How does a small protein grip a surface where charged arginines sit beside oily leucines and exposed backbone? That is the problem this site on an alpha/beta hydrolase from Nocardioidaceae poses for a helical minibinder of 63 residues. All structures and binding effects here are computed by a model, not measured.

The target sequence: MVSPQATGLQVSVHGHPNADTLLLWHPAARTGSDAEEVAALASRIANRSGARVLVPRWSDGRDLLRSVRYARESSVHPPDQLSVVGYGDAGIAALSLALHQGRLGIGLTRVTCVDGGADLRDPISGQPLSDPAPGGEPDSTGPVPATAVDVVEGDSPAAAAWASERVEAWRDAGWSATLVPATQFTWRVRPSQ

The starting binder: SEKMTPKEKFEEFKKLAEKQQKKNPDYYQYEWALEKLEELLKEGNEEKFEKLWKAHIKDIRKR

Predicted complex (target, then binder):
């Protein structure tokens, strides 16, 4: 059973179908947004990383969760072998998904939050990002997952401070969290270029 | 008596989740939880169903 389009969710696929899956949650792929620039980015990511990059067109957090289901069910790899890269509020969603993965019954290899900030809400929950619990996930029934967590520094001092504070909080709770310098992160769309 | 069946546990969680969804209509994690628990129930995977059901019940009762 794979019905990737059964619920009306459109997902573009880039790269080799048998590669490890990377789910790309980009705001320019939102319903009514310009998706061509995200497709070019996704192709670059696939070519340079070797990943199978999935780009859902999405309007709300329900679509983001449906894309997780699609990614898990359409992979030739185990369903928990999944990475997510999210930007802005979708970056907050990626971090939140990782925090609650045990309760949700999923597993994630890596999550990357780009352009996050304290004032953003997770579209999947409508809530701000939760703090990690001492020793692991909030409401977890198990140890801290092995998920690699990347938070990319933002361009402003406040955004950079937020990213640094997030990484520190997650590391203090036992996660494999890494602060990625803004100058080292090249997976970005350039609208006029 | 002694214990609820998996189907009864699913229905208990479903009632709580639907109530909470009305209070917080943009909270889509309960939709995910219902789908996952239903799949596990249909597959007969009682061990994984019980583990996830317990986590979800604990979480939703705090709300």
């Amino acid at each position: 059973m794979v019905s990737p389009q059964a619920t009306g969710l459109q997902v573009s696929v880039h790269g080799h179908p048998n590669a490890d899956t990377l789910l790309l949650w980009h705001p320019a792929a939102r319903t009514g947004s310009d998706a061509e620039e995200v497709a070019a980015l996704a192709s670059r990511i696939a070519n340079r990383s070797g990943a199978r990059v999935l780009v859902p067109r999405w309007s709300d957090g329900r679509d983001l969760l449906r894309s997780v289901r699609y990614a898990r069910e359409s992979s030739v790899h185990p369903p928990d072998q999944l990475s997510v890269v999210g930007y802005g509020d979708a970056g907050i969603a990626a971090l939140s998904l990782a925090l609650h993965q045990g309760r949700l019954g999923i597993g994630l290899t890596r999550v990357t939050c780009v352009d996050g900030g304290a004032d953003l809400r997770d579209p999947i929950s409508g809530q701000p990002l939760s703090d990690p619990a001492p020793g692991g996930e909030p409401d977890s029934t198990g140890p801290v997952p092995a998920t690699a967590v990347d938070v990319v520094e933002g361009d402003s001092p406040a955004a950079a401070a937020w990213a640094s504070e997030r990484v520190e909080a997650w590391r203090d709770a036992g996660w494999s969290a890494t602060l990625v310098p803004a100058t080292q992160f090249t997976w970005r769309v350039r609208p006029s270029q | 008596s002694e214990k609820m069946t998996p189907k009864e546990k699913f229905e208990e969680f479903k009632k709580l989740a639907e109530k909470q969804q009305k209070k917080n209509p943009d909270y889509y994690q309960y939709e995910w939880a219902l789908e996952k628990l239903e799949e596990l129930l249909k597959e007969g995977n009682e061990e994984k169903f019980e583990k996830l059901w317990k986590a979800h019940i604990k979480d939703i009762r705090k709300r």

Each step mutates the template, meaning the best binder so far.

## Step 1: Positions 48 and 52

What happens with K to A at position 48 and L to R at position 52? The design ranks about the same, so the template stays. In helix 3, binder residue 52 trades packing against target G105 for a hydrogen bond to the backbone of target R103. Residue 48 has no lasting contact in either form.

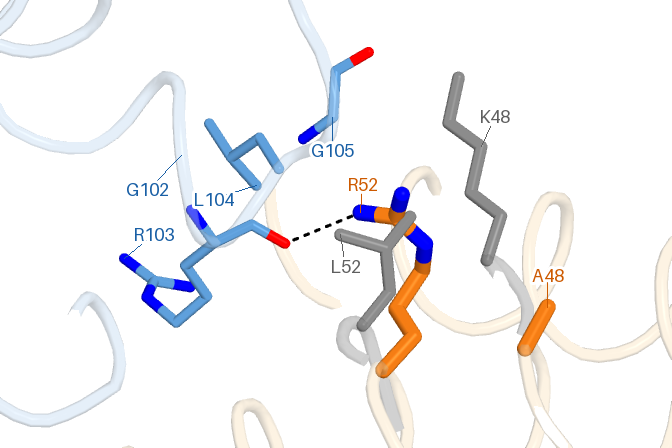
L to R at position 52 and K to A at position 48 with target residues G102 to G105 (old side chains gray, new orange, target blue). In every panel, a dashed line is a polar contact in that particular model; the description keeps to bonds found in a majority of the models.

## Step 2: Positions 28 and 62

How about Y to F at position 28 with K to Q at position 62? The pair is predicted to weaken binding. In helix 2, the binder's F28 keeps tyrosine's contacts with target G61, R62 and I124, but its Q62 loses a salt bridge to target D139. Either that loss or the missing hydroxyl could be responsible.

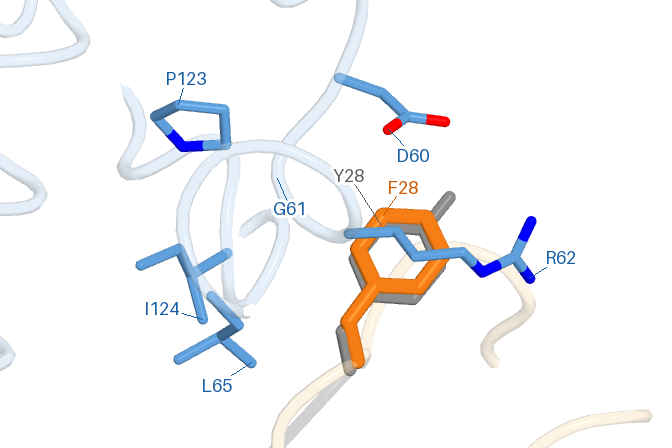
Y to F at position 28 beside target G61, R62 and I124.

## Step 3: Positions 28, 32 and 52

What comes of Y to L at position 28, W to F at position 32 and L to E at position 52? The design ranks far lower, and the model cannot place it reliably. The template's W32 lies against target L65, V68, R69, L104 and I106 and hydrogen-bonds to the L104 backbone. Phenylalanine is smaller and cannot donate that bond, though the other mutations may contribute too.

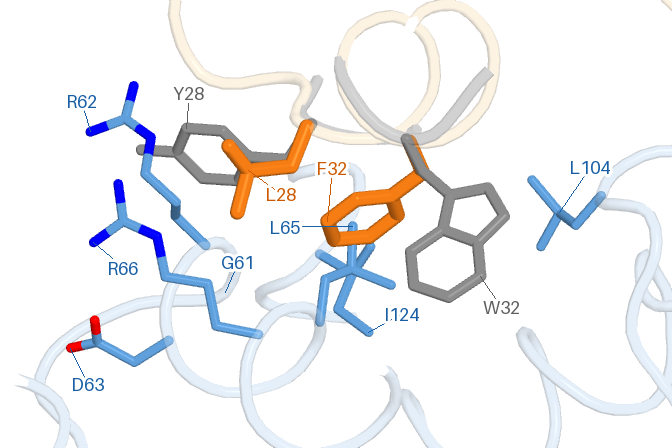
W to F at position 32 and Y to L at position 28, overlaid on the template's pose near target R62, L65, L104 and I124.

## Step 4: Positions 28 and 32

How do Y to S at position 28 and W to Y at position 32 fare? This is expected to be a much weaker binder. No dependable pose emerges, plausibly because one contacting ring disappears while the other shrinks.

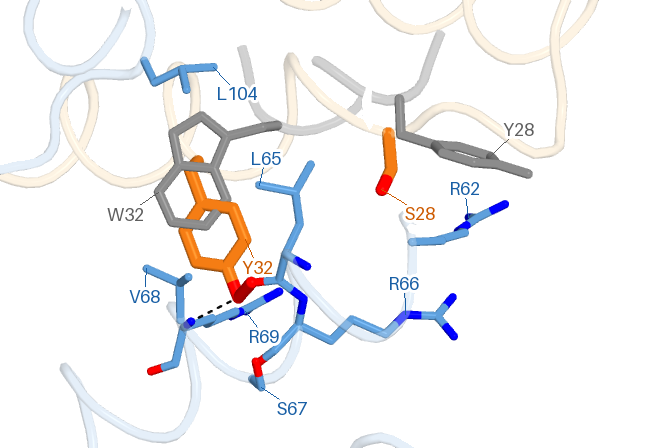
W to Y at position 32 and Y to S at position 28 with target R62, L65, R69 and L104.

## Step 5: Position 29

What does Q to I at position 29 do? It is predicted to strengthen binding and joins the template. Glutamine here in helix 2 hydrogen-bonds to target R103 and touches L104. Isoleucine gives up the bond and nestles against target H100, L104 and I124, suggesting that this patch welcomes a branched hydrocarbon. The binder's loop also gains hydrogen bonds, from D26 to target G126 and from Y27 to target R103.

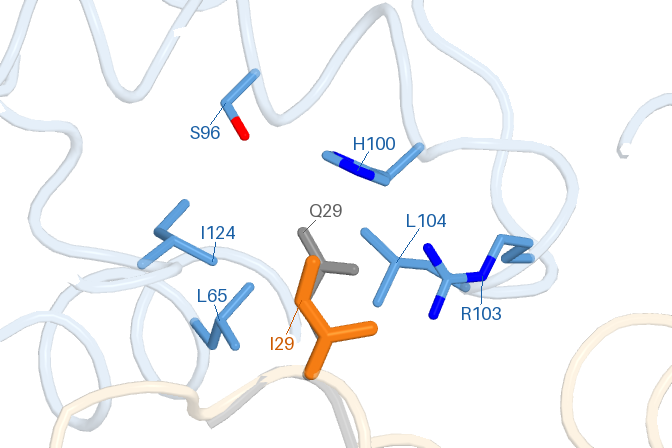
Q to I at position 29 among target H100, R103, L104 and I124.

## Step 6: Position 26

And D to G at position 26? The design ranks lower. This loop residue keeps its backbone hydrogen bond with target G126, so the contacts offer no explanation. Glycine's flexibility may make the loop harder to hold in shape.

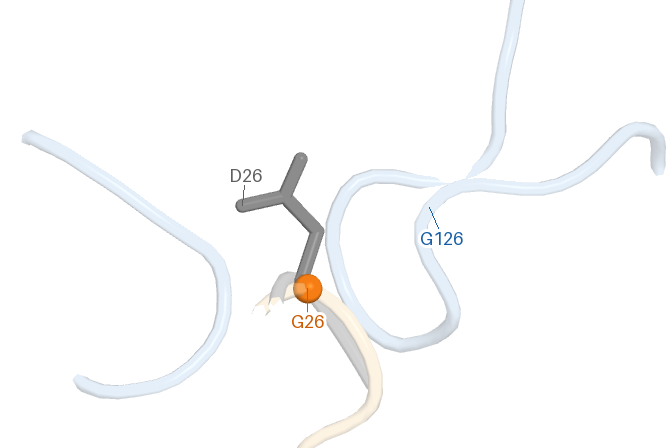
D to G at position 26 opposite target G126.

## Step 7: Position 28

What is the effect of Y to A at position 28? It is predicted to impair binding severely, leaving no reliable pose. The template's tyrosine rests on target D60, G61, R62 and I124, and its backbone bonds to that of I124. Alanine could still make a backbone bond, so the lost ring packing is the likely cause.

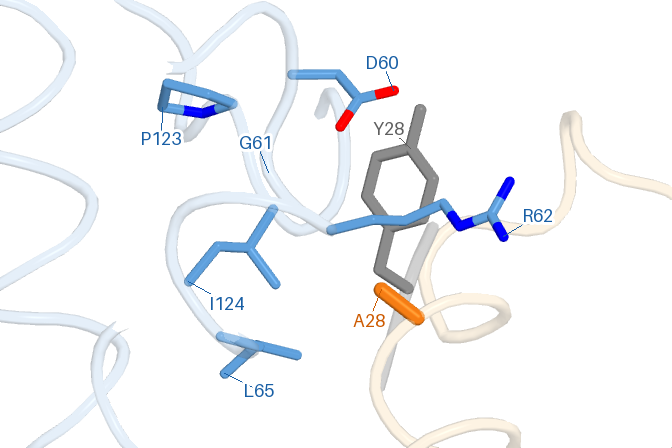
Y to A at position 28 beside target D60, G61, R62 and I124.

## Step 8: Positions 31, 38 and 39

What if helix 2 takes E to K at position 31, E to R at position 38 and E to D at position 39? The result ranks far lower. Binder residue 31 goes from a salt bridge with target R62 to holding a positive charge beside it. That repulsion is the leading suspect, though not tested alone: the binder's D39 pairs with target R69, and its R38 makes no stable contact.

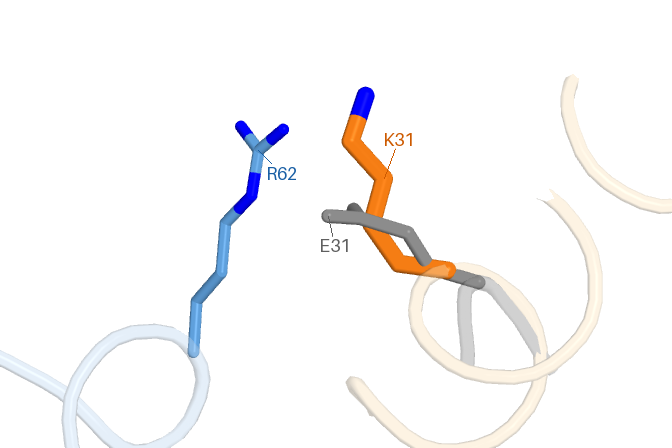
E to K at position 31 next to target R62.

## Step 9: Positions 28 and 32

Where do Y to E at position 28 and W to L at position 32 lead? Predicted binding is much weaker, and the binder's placement becomes uncertain. Glutamate and leucine probably cannot cover the surfaces that the two rings occupy around target I124 and L104.

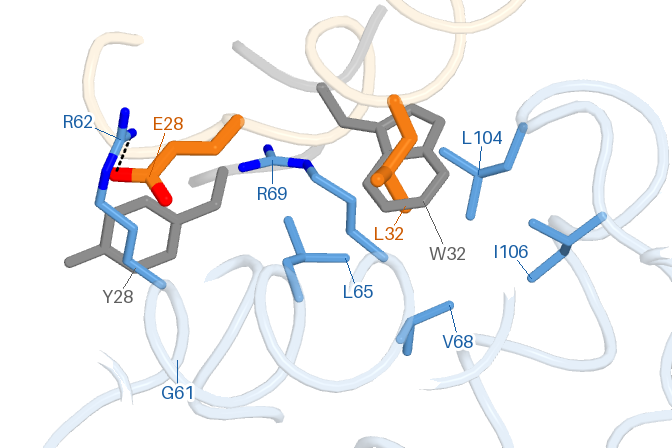
W to L at position 32 and Y to E at position 28 with target R62, L65, L104 and I106.

## Step 10: Positions 26, 31 and 55

What about D to Y at position 26, E to I at position 31 and A to L at position 55? This is expected to be a weaker binder. Its Y26 keeps the backbone bond to target G126, its I31 touches target R62 without the old salt bridge, and its L55 leans on target R103, which alanine only grazes. No single mutation can be blamed.

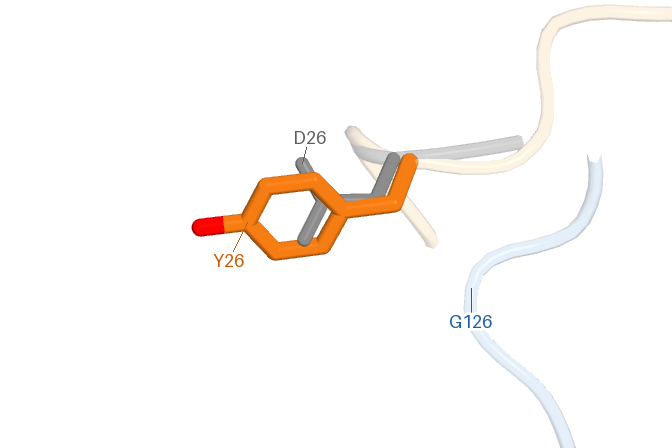
D to Y at position 26 opposite target G126.

## Step 11: Positions 7, 36 and 56

How does the binder take K to E at position 7, K to T at position 36 and H to Y at position 56? It ranks higher, and all three carry forward. Its T36 hydrogen-bonds to target R69, whereas lysine only brushes target L104 and G105. Its Y56 keeps histidine's packing and hydrogen bond at target R103, while residue 7, in helix 1, stays out of the interface. The new bond and less positive charge facing the arginines may both help, but the credit belongs to the set.

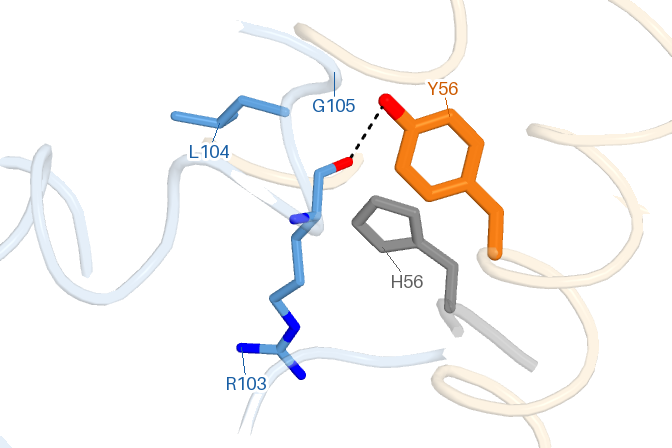
H to Y at position 56 near target R103, L104 and G105.

## Step 12: Positions 29 and 59

What follows from I to E at position 29 and D to K at position 59? Predicted binding is essentially unchanged, and the template stays. The salt bridge to target R103 moves from binder residue 59 to 29. It may offset the lost packing on target H100 and I124 and the new lysine's like charge near R103.

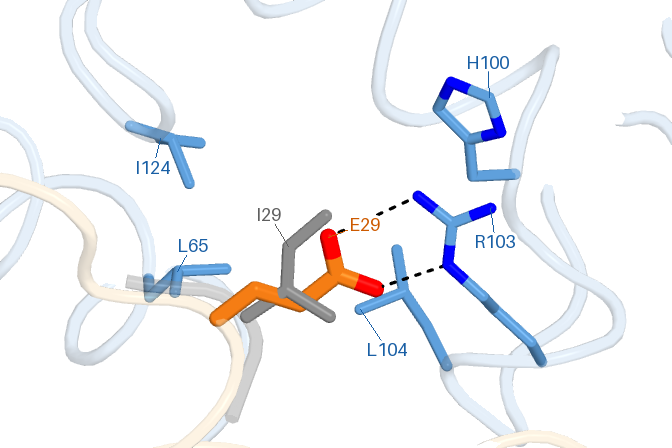
I to E at position 29 among target H100, R103, L104 and I124.

## Step 13: Positions 31 and 52

What do E to L at position 31 and L to Q at position 52 bring? They are predicted to improve binding, and both enter the template. The binder's L31 loses glutamate's salt bridges to target R62 and R66 but still lies against R62, which now pairs with binder E35. Leucine may suit the arginine's hydrocarbon stem. Still, isoleucine makes similar contacts in the lower-ranked design of step 10, and residue 52 could matter despite having no persistent contact before or after.

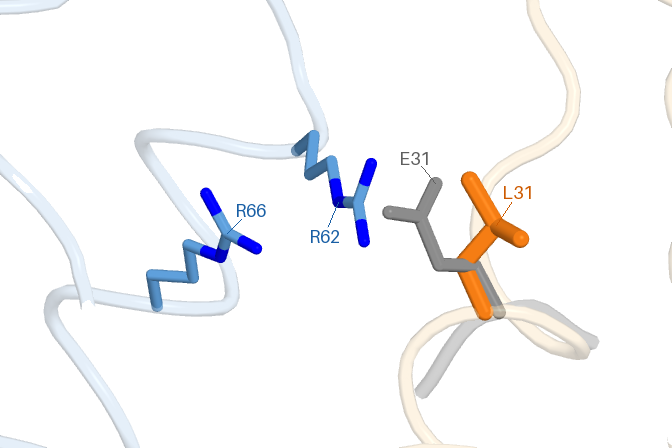
E to L at position 31 beside target R62 and R66.

## Step 14: Position 43

How does E to K at position 43 play out? It ranks level with the template and is not kept. Neither side chain at this helix 2 position engages the target, which probably explains why the charge reversal is tolerated.

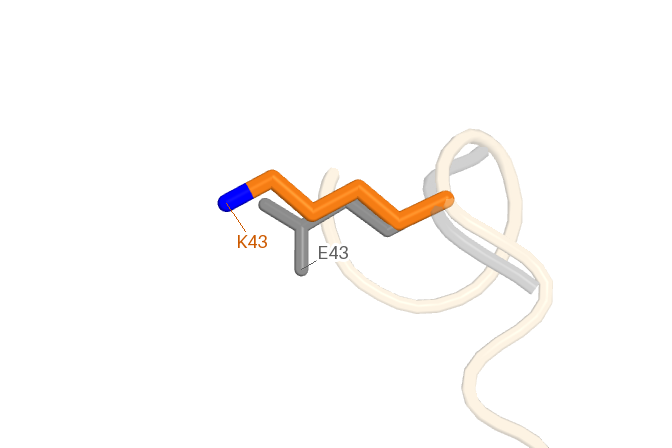
E to K at position 43, with no target residue near enough to draw.

## Step 15: Positions 27 and 32

What results from Y to N at position 27 and W to Y at position 32? The variant ranks lower. Its N27 still touches target S125 but loses the hydrogen bond to target R103. Its Y32 retains much of tryptophan's packing, yet misses target V68 and the bond to the L104 backbone. Either mutation could account for the drop.

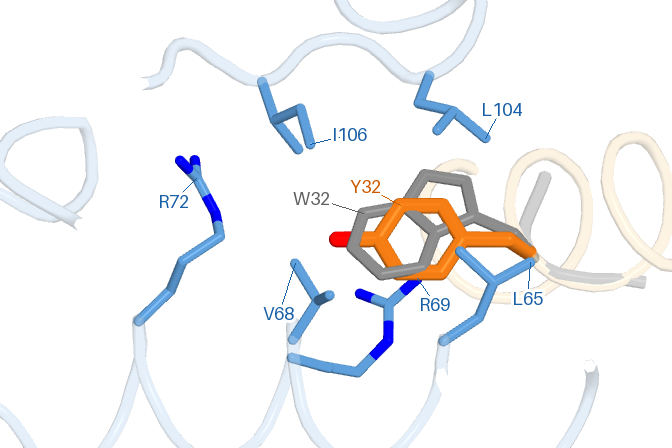
W to Y at position 32 among target L65, V68, R69, L104 and I106.

## What this target wants

The best design comes from step 13 and ranks far above the start, carrying the new residues E7, I29, L31, T36, Q52 and Y56.

Its sequence: SEKMTPEEKFEEFKKLAEKQQKKNPDYYIYLWALETLEELLKEGNEEKFEKQWKAYIKDIRKR

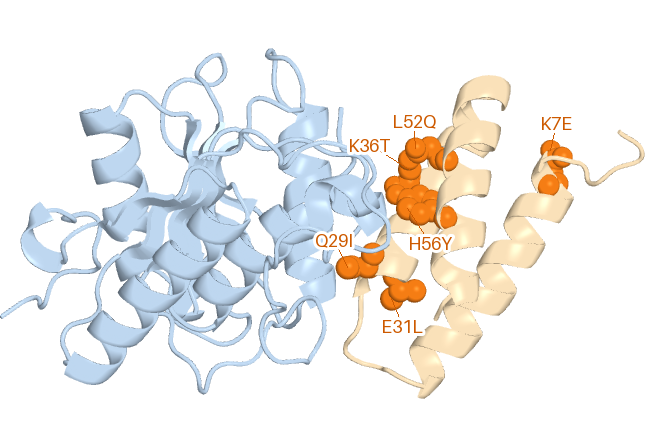
The final complex, with the target pale blue, the binder pale orange and mutated side chains as orange spheres.

The predictions favor two aromatic anchors on the binder: Y28 against target R62 and I124, and W32 on the patch around target L65, V68 and L104. Every variant replacing either ranks lower, although only position 28 is mutated alone. Between them, the favored design has hydrophobic I29 and L31, though glutamate at 29 is tolerated alongside lysine at 59.

Around this core, the modelled interface meets arginines with acids and hydrogen-bonding groups. Binder E35 pairs with target R62, R66 and R69, binder T36 and E39 engage target R69, and binder Y27, Y30 and D59 engage target R103. The binder's D26 and Y56 hydrogen-bond to exposed target backbone.

The predictions argue against shrinking the anchors, against glycine at binder position 26 and, less certainly, against a positive charge at position 31 facing target R62.